# Nanobody design against a DUF2846 domain-containing protein

The binder, a 117-residue nanobody, covered a surface made mostly of β-strands on a DUF2846 domain-containing protein from Cytophagales. Nonpolar side chains lined much of this surface, with charged ones nearby. Every structure and binding effect described here was predicted by computation, and none was measured in a laboratory.

Target sequence: MKAHVFLPALLLGRWAEVPPPLQDAPAHLVIYRQREFNGSAYAIRINGQKLGVLLPNRYLQLDLPPGRVKVESVRDYFSEKQTVQLEAQPGRTYYFKAVEDIDFLTRTLLLAPVSEAQGQRELQGIKPAPASRSAR

Starting nanobody: QVQLVESGGGLVQPGGSLRLSCAASRSIAGVFFTGWYRQAPGKERESVASHLRFGFTNYADSVKGRFTISRDNAKNTVYLQMNSLKPEDTAVYYCTTFDVNSRRRSWGQGTQVTVSS

In silico complex, binder last:
Amino acid sequence: MKAHVFLPALLLGRWAEVPPPLQDAPAHLVIYRQREFNGSAYAIRINGQKLGVLLPNRYLQLDLPPGRVKVESVRDYFSEKQTVQLEAQPGRTYYFKAVEDIDFLTRTLLLAPVSEAQGQRELQGIKPAPASRSAR
Amino acid sequence: QVQLVESGGGLVQPGGSLRLSCAASRSIAGVFFTGWYRQAPGKERESVASHLRFGFTNYADSVKGRFTISRDNAKNTVYLQMNSLKPEDTAVYYCTTFDVNSRRRSWGQGTQVTVSS
Repeated sequence: MKAHVFLPALLLGRWAEVPPPLQDAPAHLVIYRQREFNGSAYAIRINGQKLGVLLPNRYLQLDLPPGRVKVESVRDYFSEKQTVQLEAQPGRTYYFKAVEDIDFLTRTLLLAPVSEAQGQRELQGIKPAPASRSAR
Repeated sequence: QVQLVESGGGLVQPGGSLRLSCAASRSIAGVFFTGWYRQAPGKERESVASHLRFGFTNYADSVKGRFTISRDNAKNTVYLQMNSLKPEDTAVYYCTTFDVNSRRRSWGQGTQVTVSS
């Protein structure tokens, strides 16, 4: 999490640094998956980098610089992926409900954008996924 | 449960335009995912465009800037505006929806688009 420090202008002859407002604030991304029977595991990639593996009853969370973001879910690298692209705004939180979409020809994980209220409500009782970079 | 019927396909010259329509048999206002896929002969079905709630849209790189997906919830209809058509856009185009509550995907029967001189 990136913090910005305000230096108030207190006296004449001193220039307070006025940081950019929310333009530097990170965007917050939450991808969550409710409990499912026999749900497959899916890798979640952000701008090409694997964030983690999303199983049922798990969520992944990431803070990002504002700007263009590509979110992908992939069962394995031979499988069709689901993709969502967005222009992430400073300080905004984006909730994606991950729902397995099973068609007889394919199995994918749909990333459905939901409201903040729905995301916060549905996240209750969902556990965090292990971080991908701590492959321990 | 949702029946989807595509229309608006046909034969068009390169550089031309078509507008595909997909009529749904019931309300799509609460449906999280609507989209268009296409399948050319001898190729796998591929995603072309999708419309998610809250204004999120996605496009295949091959159609970005030329195709526009939209939905009219009052008419229960999803549209695909296809401009600057190319021979490689020739395919059967399928409308689809995914209902996150029932976890069911619905497919239309498809409409043929042929781009040829």

Residues are numbered sequentially along each chain, without an antibody numbering scheme. At the start, the binder's CDR2 lay against target Leu86, Phe96 and Pro113 to Ser115, while CDR1 touched Leu110, Ala112 and Val114. CDR3 covered target Val99, Asp101 and Leu110. Three binder arginines formed salt bridges: Arg45 with target Asp103, Arg103 with Glu36, and Arg105 with Asp101. Each step changed the running best and was compared with it.

## Step 1: T57S/F98V

T57S/F98V was predicted to weaken binding greatly. In the binder's CDR2, Thr57 had only grazed target Gln85, whereas Phe98 in CDR3 had rested on Val99, Asp101 and Leu110. The variant had no reliable pose. Valine may be too small to cover that patch, although the two changes were not separated.

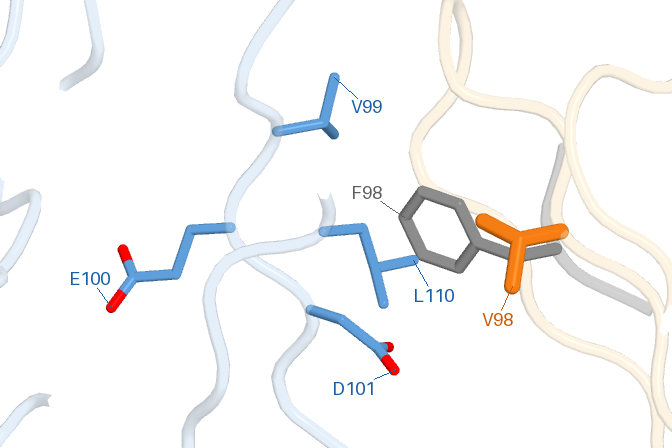
F98V beside target Val99, Glu100, Asp101 and Leu110, with the old side chain gray, the new one orange and the target's residues blue. The close-ups each come from a single predicted structure, whose polar contacts are dashed; a bond that most other predictions lack is treated as absent in the text.

## Step 2: N58S/F98N

With N58S/F98N, the modelled interaction got much weaker. Binder Asn58 in CDR2 had hydrogen-bonded to the backbone of target Thr83 and Gln85. No dependable pose emerged. The shorter serine may not reach that backbone, and asparagine at 98 offers little nonpolar surface to Val99 and Leu110.

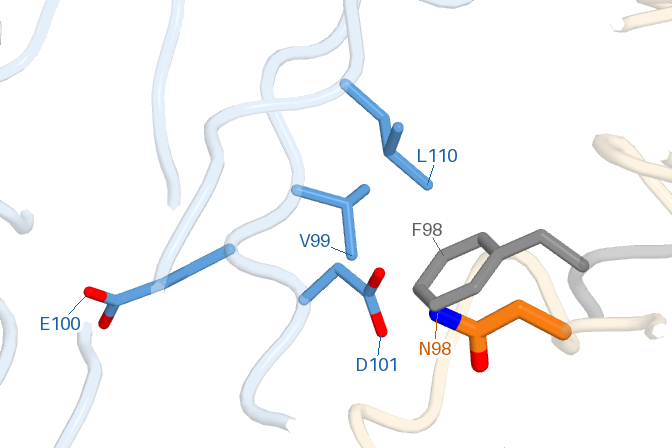
F98N with target Val99, Glu100, Asp101 and Leu110.

## Step 3: F33Y/R105S

F33Y/R105S came out far behind in the prediction. Binder Phe33 in CDR1 had leaned on target Leu110, and Arg105 in CDR3 had paired with Asp101. The variant's placement was uncertain. Serine cannot form a salt bridge, and tyrosine's hydroxyl may also have suited the nonpolar contact poorly.

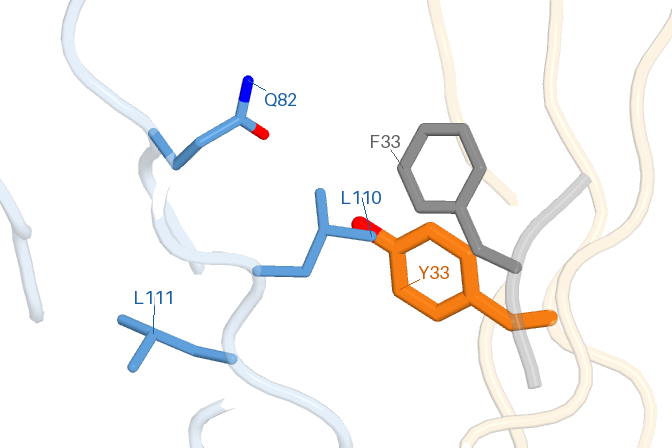
F33Y near target Gln82, Leu110 and Leu111.

## Step 4: F33V/L52P

F33V/L52P was computed to be unfavorable. Binder Phe33 had touched target Leu110, and Leu52 in CDR2 had touched Pro113. No convincing complex was found. Proline restricts the backbone and might have distorted CDR2, but the valine's share of the loss is unknown.

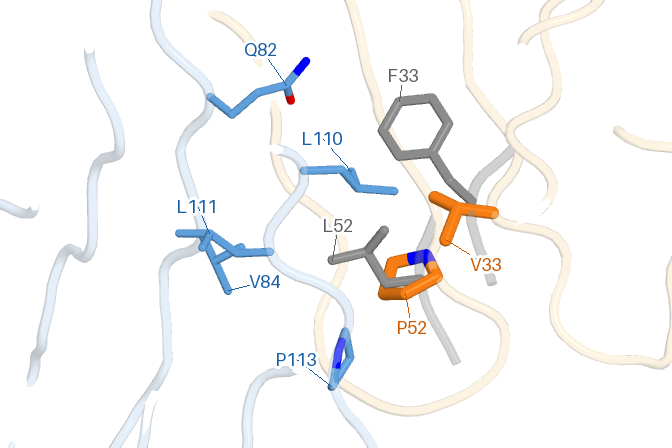
F33V/L52P laid onto the earlier design's pose, with target Gln82, Val84, Leu110, Leu111 and Pro113.

## Step 5: F33Y/F54N

F33Y/F54N was expected to hurt binding. Besides altering the binder ring next to target Leu110, it removed Phe54, which had spread from CDR2 across target Pro113, Val114 and Ser115. The pose became unreliable, perhaps because a small amide cannot cover that stretch as a ring does.

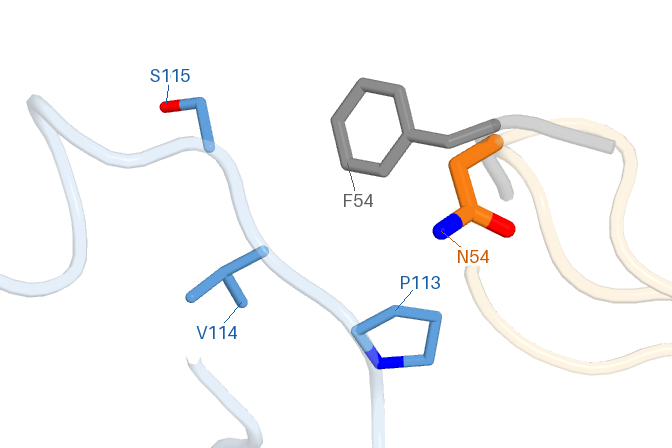
F54N laid onto the earlier design's pose, with target Pro113, Val114 and Ser115.

## Step 6: F32W/F56W

The modelled interaction became far weaker with F32W/F56W. Binder Phe32 in CDR1 had contacted target Ala112 and Val114, and Phe56 in CDR2 had nestled among Leu86, Phe96 and Pro113. The variant could not be placed with confidence. Tryptophan keeps the aromatic character, so its bulk or shape at either site may have been the problem.

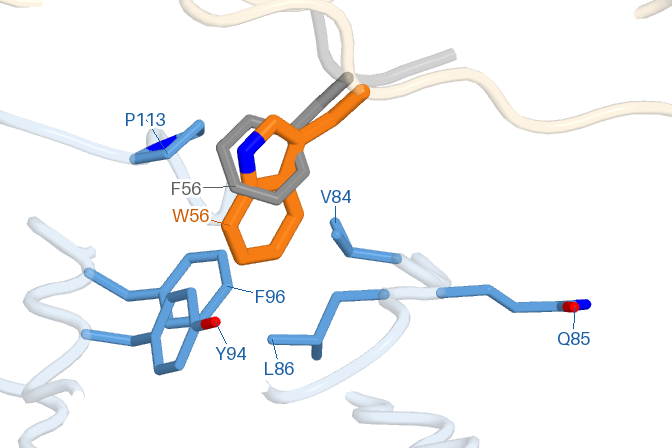
F56W among target Val84, Gln85, Leu86, Tyr94, Phe96 and Pro113.

## Step 7: V31N/R53G

V31N/R53G was predicted to strengthen binding and became the running best. Binder Val31 in CDR1 had made no stable contact, but Asn31 hydrogen-bonded to target Gln118, a natural pairing of two amides. In CDR2, Arg53 had brushed target Pro113 and Gln118, and Gly53 brushed only Pro113.

Elsewhere, binder Val100 gained contact with target Lys97 and Ala112, and binder Asn101 hydrogen-bonded to Lys97. Binder Phe32 lost Ala112, and Asn58 lost its bond to Gln85. The gain may therefore reflect a shifted fit as well as the bond to Gln118.

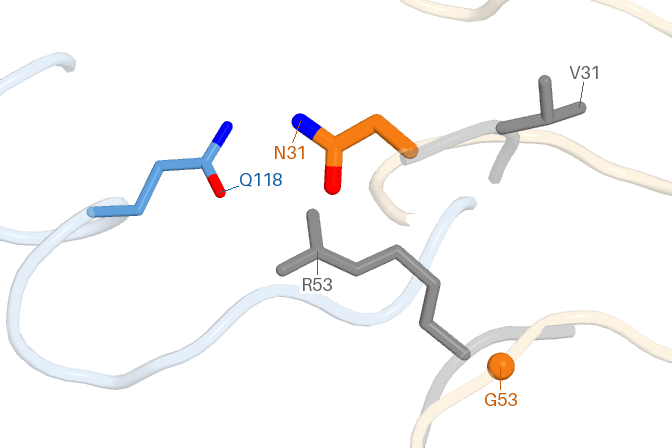
V31N/R53G near target Gln118, with the old binder laid onto the new pose.

## Step 8: L52F/R105L

L52F/R105L was computed to be highly unfavorable. Binder Leu52 had been lying against target Val84 and Pro113, and Arg105 had been bridging to Asp101. No trustworthy pose remained. A ring could have crowded the first site, while leucine gave the target's carboxylate no partner at the second.

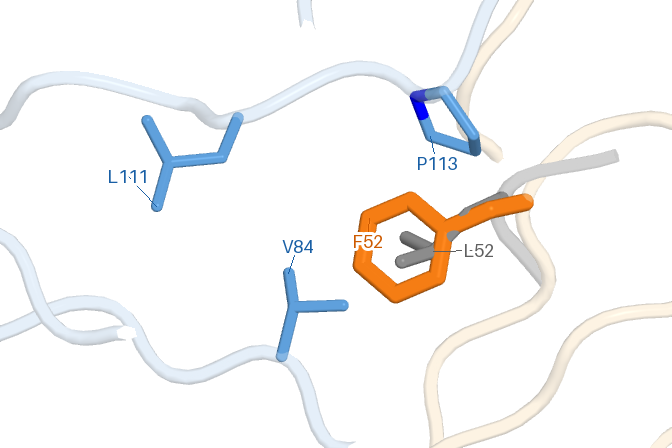
L52F laid onto the earlier design's pose, with target Val84, Leu111 and Pro113.

## Step 9: N58M/R105N

In the prediction, N58M/R105N fell far behind. It replaced two polar links, from binder Asn58 to the target's Thr83 backbone and from Arg105 to Asp101, and left the pose uncertain. Methionine's side chain cannot donate a hydrogen bond and asparagine has no charge, so either change could have mattered.

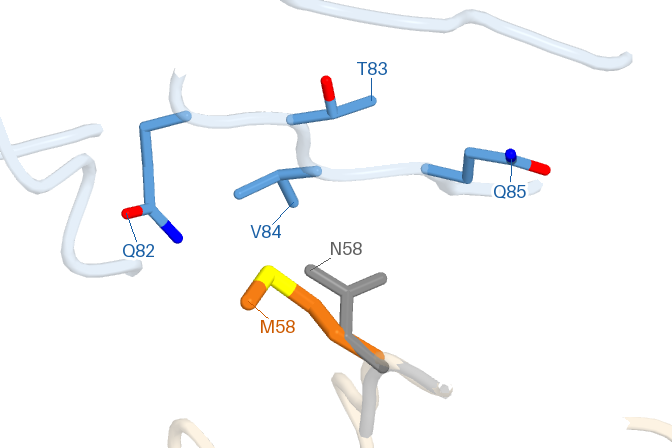
N58M alongside target Gln82, Thr83, Val84 and Gln85.

## Step 10: N31L/N101G

N31L/N101G was predicted to weaken binding. Binder Asn31 had hydrogen-bonded to target Gln118, whereas Leu31 merely skimmed Pro113, Val114 and Gln118. In CDR3, Gly101 made no lasting contact where Asn101 had bonded to target Lys97. This suggests that at least one of the two hydrogen bonds was useful.

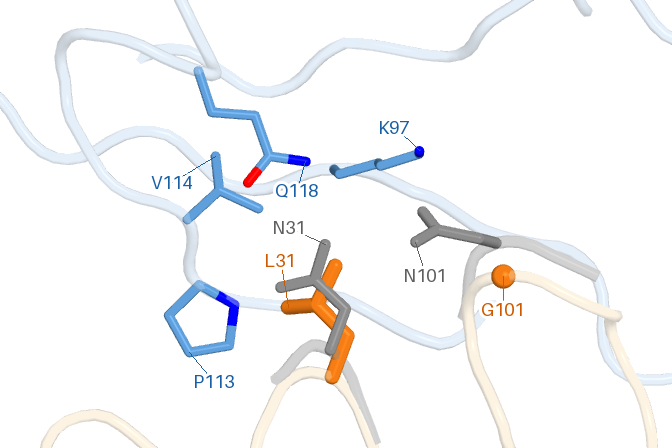
N31L/N101G with target Lys97, Pro113, Val114 and Gln118.

## Step 11: L52I/R103F

L52I/R103F was expected to hurt binding badly. Binder Leu52 had contacted target Val84 and Pro113, while Arg103 in CDR3 had lain on Val99 and paired with Glu36. The variant found no clear pose. Isoleucine's different branching or a bulky ring beside the target's glutamate may have spoiled the fit.

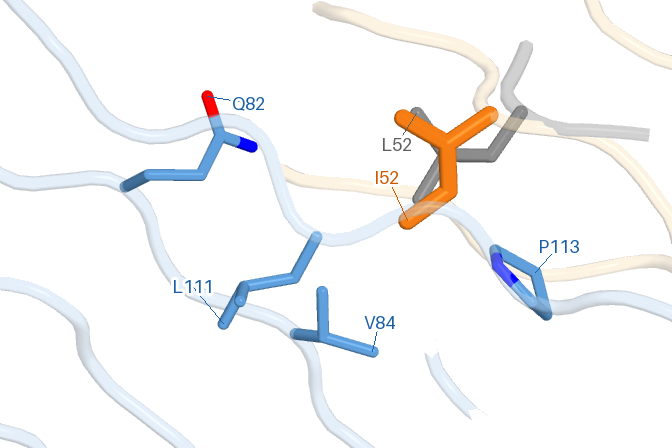
L52I near target Gln82, Val84, Leu111 and Pro113.

## Step 12: F54Y/R103M

F54Y/R103M made the modelled interaction much weaker. Binder Phe54 had covered target Pro113 and Val114, and Arg103 had contacted Glu36 and Val99. The variant gained a hydroxyl and lost a charge, but without a reliable pose its contacts could not show which mattered.

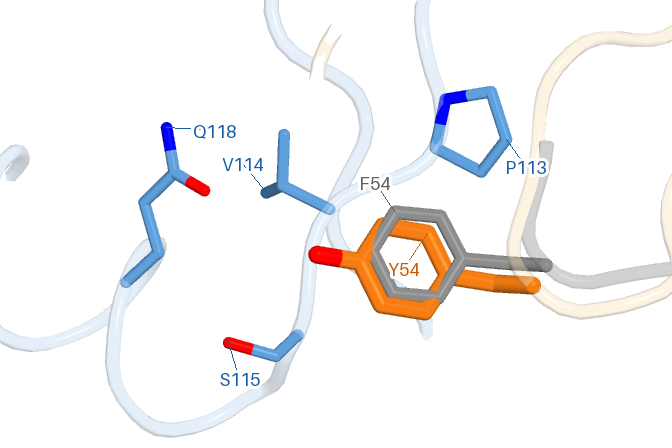
F54Y beside target Pro113, Val114, Ser115 and Gln118.

## Step 13: G30D/F33P

G30D/F33P came out ahead in the prediction and was carried forward. In CDR1, neither Gly30 nor Asp30 held a steady contact. Binder Phe33 had touched target Leu110, Leu111 and Ala112, while Pro33 kept only Leu110. Binder Phe56 gained target Tyr94, and Val100 lost Ala112. These contacts do not readily explain the gain, though proline may have steadied the loop.

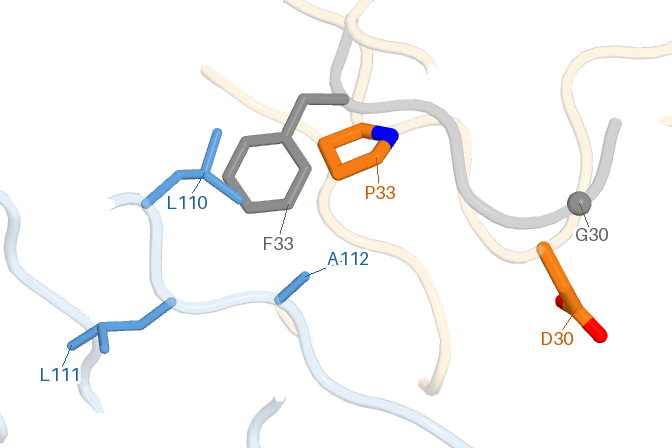
G30D/F33P with target Leu110, Leu111 and Ala112.

## Step 14: F98H/R103S

F98H/R103S was predicted to weaken binding sharply. Binder His98 kept phenylalanine's contacts with target Val99, Asp101 and Leu110. Arg103 had rested on target Glu36 and Val99, but Ser103 only grazed Val99. Binder Lys64 also came near the like-charged target Arg68. A more polar ring on a largely nonpolar patch is one plausible cause.

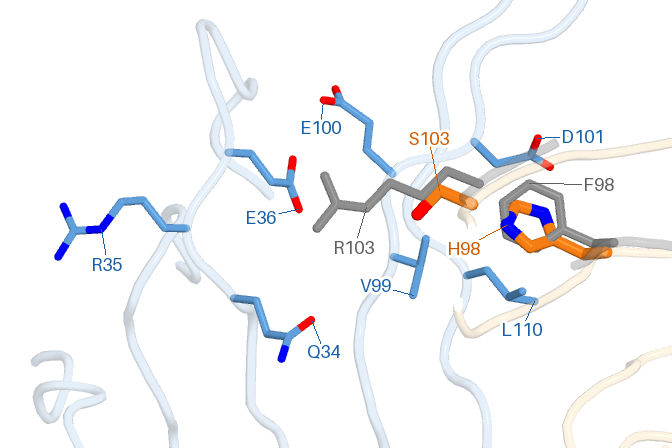
F98H/R103S with target Gln34, Arg35, Glu36, Val99, Glu100, Asp101 and Leu110.

## Step 15: N58D/R105D

N58D/R105D was computed to be strongly unfavorable. Binder Asn58 had bonded to the target's Thr83 backbone and Arg105 to Asp101, and the variant had no dependable pose. Aspartate cannot donate a hydrogen bond as asparagine can, and at 105 it would probably repel the target's aspartate.

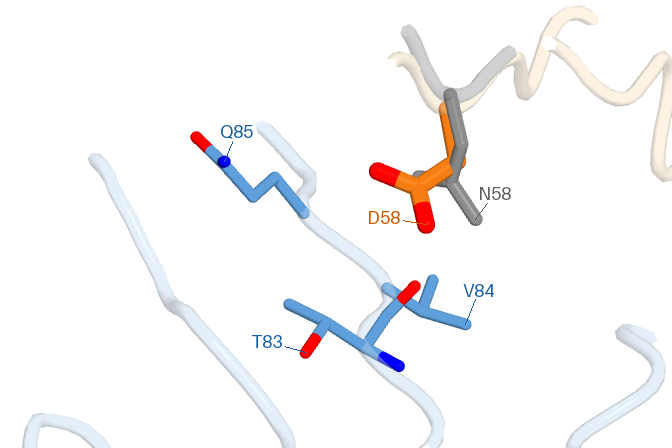
N58D next to target Thr83, Val84 and Gln85.

## Step 16: F56M/F98N

The prediction put F56M/F98N far behind. Binder Met56 kept target Leu86, Tyr94, Phe96 and Pro113 but lost Val84. Asn98 kept Leu110 but lost Val99 and Asp101. Both sites had thinner coverage, which suggests that at least one needed its phenylalanine ring.

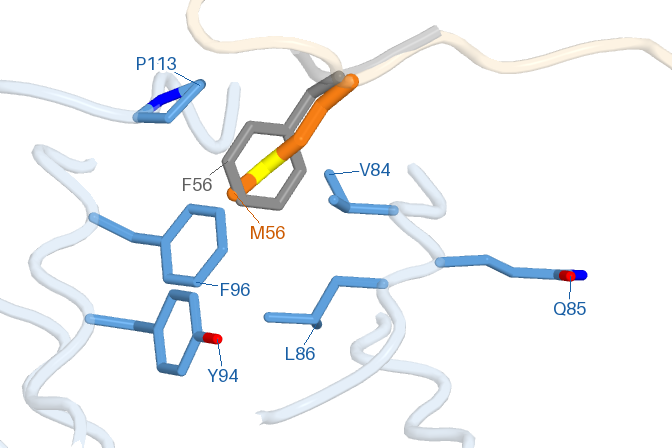
F56M among target Val84, Gln85, Leu86, Tyr94, Phe96 and Pro113.

## Step 17: V100I/R103G

With V100I/R103G, the modelled interaction got stronger, and both changes were kept. Binder Val100 in CDR3 had touched target Lys97, and the larger Ile100 also reached Ala112. Gly103 gave up arginine's contact with target Glu36 and only skimmed Val99. The extra nonpolar contact may have helped, or glycine may have relaxed the loop. Either way, the binder could do without Arg103 here.

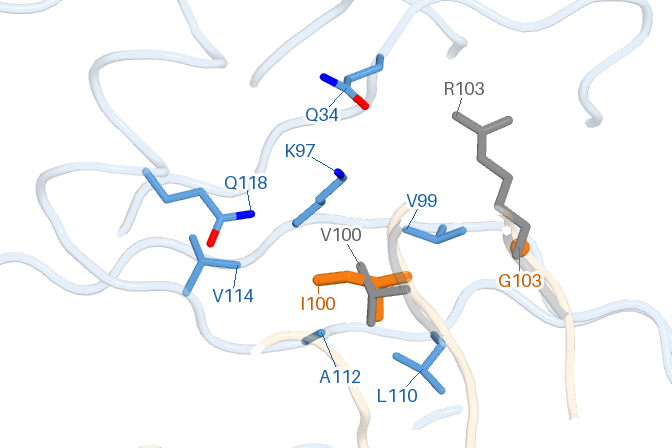
V100I/R103G with target Gln34, Lys97, Val99, Leu110, Ala112, Val114 and Gln118.

## Step 18: F54D/F56R

F54D/F56R was expected to hurt binding severely. Binder Phe54 had covered target Pro113 to Ser115, and Phe56 had sat among Val84, Leu86, Tyr94, Phe96 and Pro113. No credible pose was found, probably because charged groups are costly to bury against such a nonpolar surface.

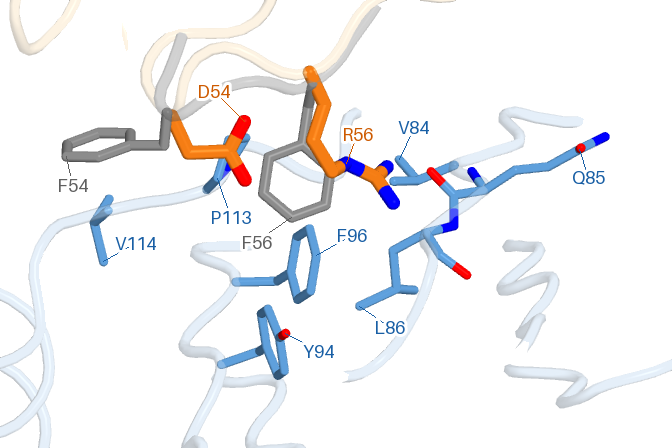
F54D/F56R laid onto the earlier design's pose, with target Val84, Gln85, Leu86, Tyr94, Phe96, Pro113 and Val114.

## The final design

The best design overall came from step 17 and carried G30D/V31N/F33P/R53G/V100I/R103G. It came out far ahead of the start in the prediction, with a confidently modelled interface. Its framework Arg45, originally paired with target Asp103, now lay against target Phe104.

Final nanobody: QVQLVESGGGLVQPGGSLRLSCAASRSIADNFPTGWYRQAPGKERESVASHLGFGFTNYADSVKGRFTISRDNAKNTVYLQMNSLKPEDTAVYYCTTFDINSGRRSWGQGTQVTVSS

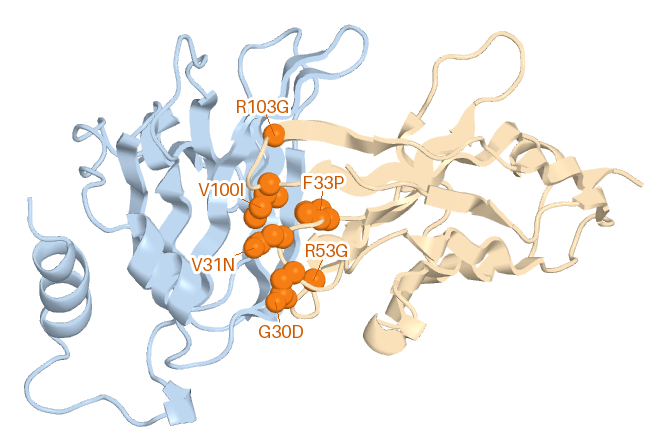
The whole final complex, with the target pale blue, the binder pale orange and the side chains that differ from the start as orange spheres.

## What this target wants from a binder

The predictions favored a nonpolar core. Binder Phe56 sat among target Val84, Leu86, Tyr94, Phe96 and Pro113, with Leu52 on Pro113 and Phe54 along Pro113 to Ser115. In CDR3, Phe98 covered target Val99, Asp101 and Leu110, and the aliphatic Ile100 reached Lys97 and Ala112.

Around this core, they favored matched polar partners: binder Asn31 for target Gln118, Asn58 for the Thr83 backbone, Asn101 for Lys97, and the positive Arg105 for Asp101. Glycine at binder positions 53 and 103, aspartate at 30 and proline at 33 were accepted.

The predictions argued against charges or small polar groups in place of the core rings, and against giving up the polar links. Even similar side chains at binder positions 52, 54, 56 and 98 appeared only in variants that fell behind. Since all changes came in pairs, these preferences for single positions remain inferences.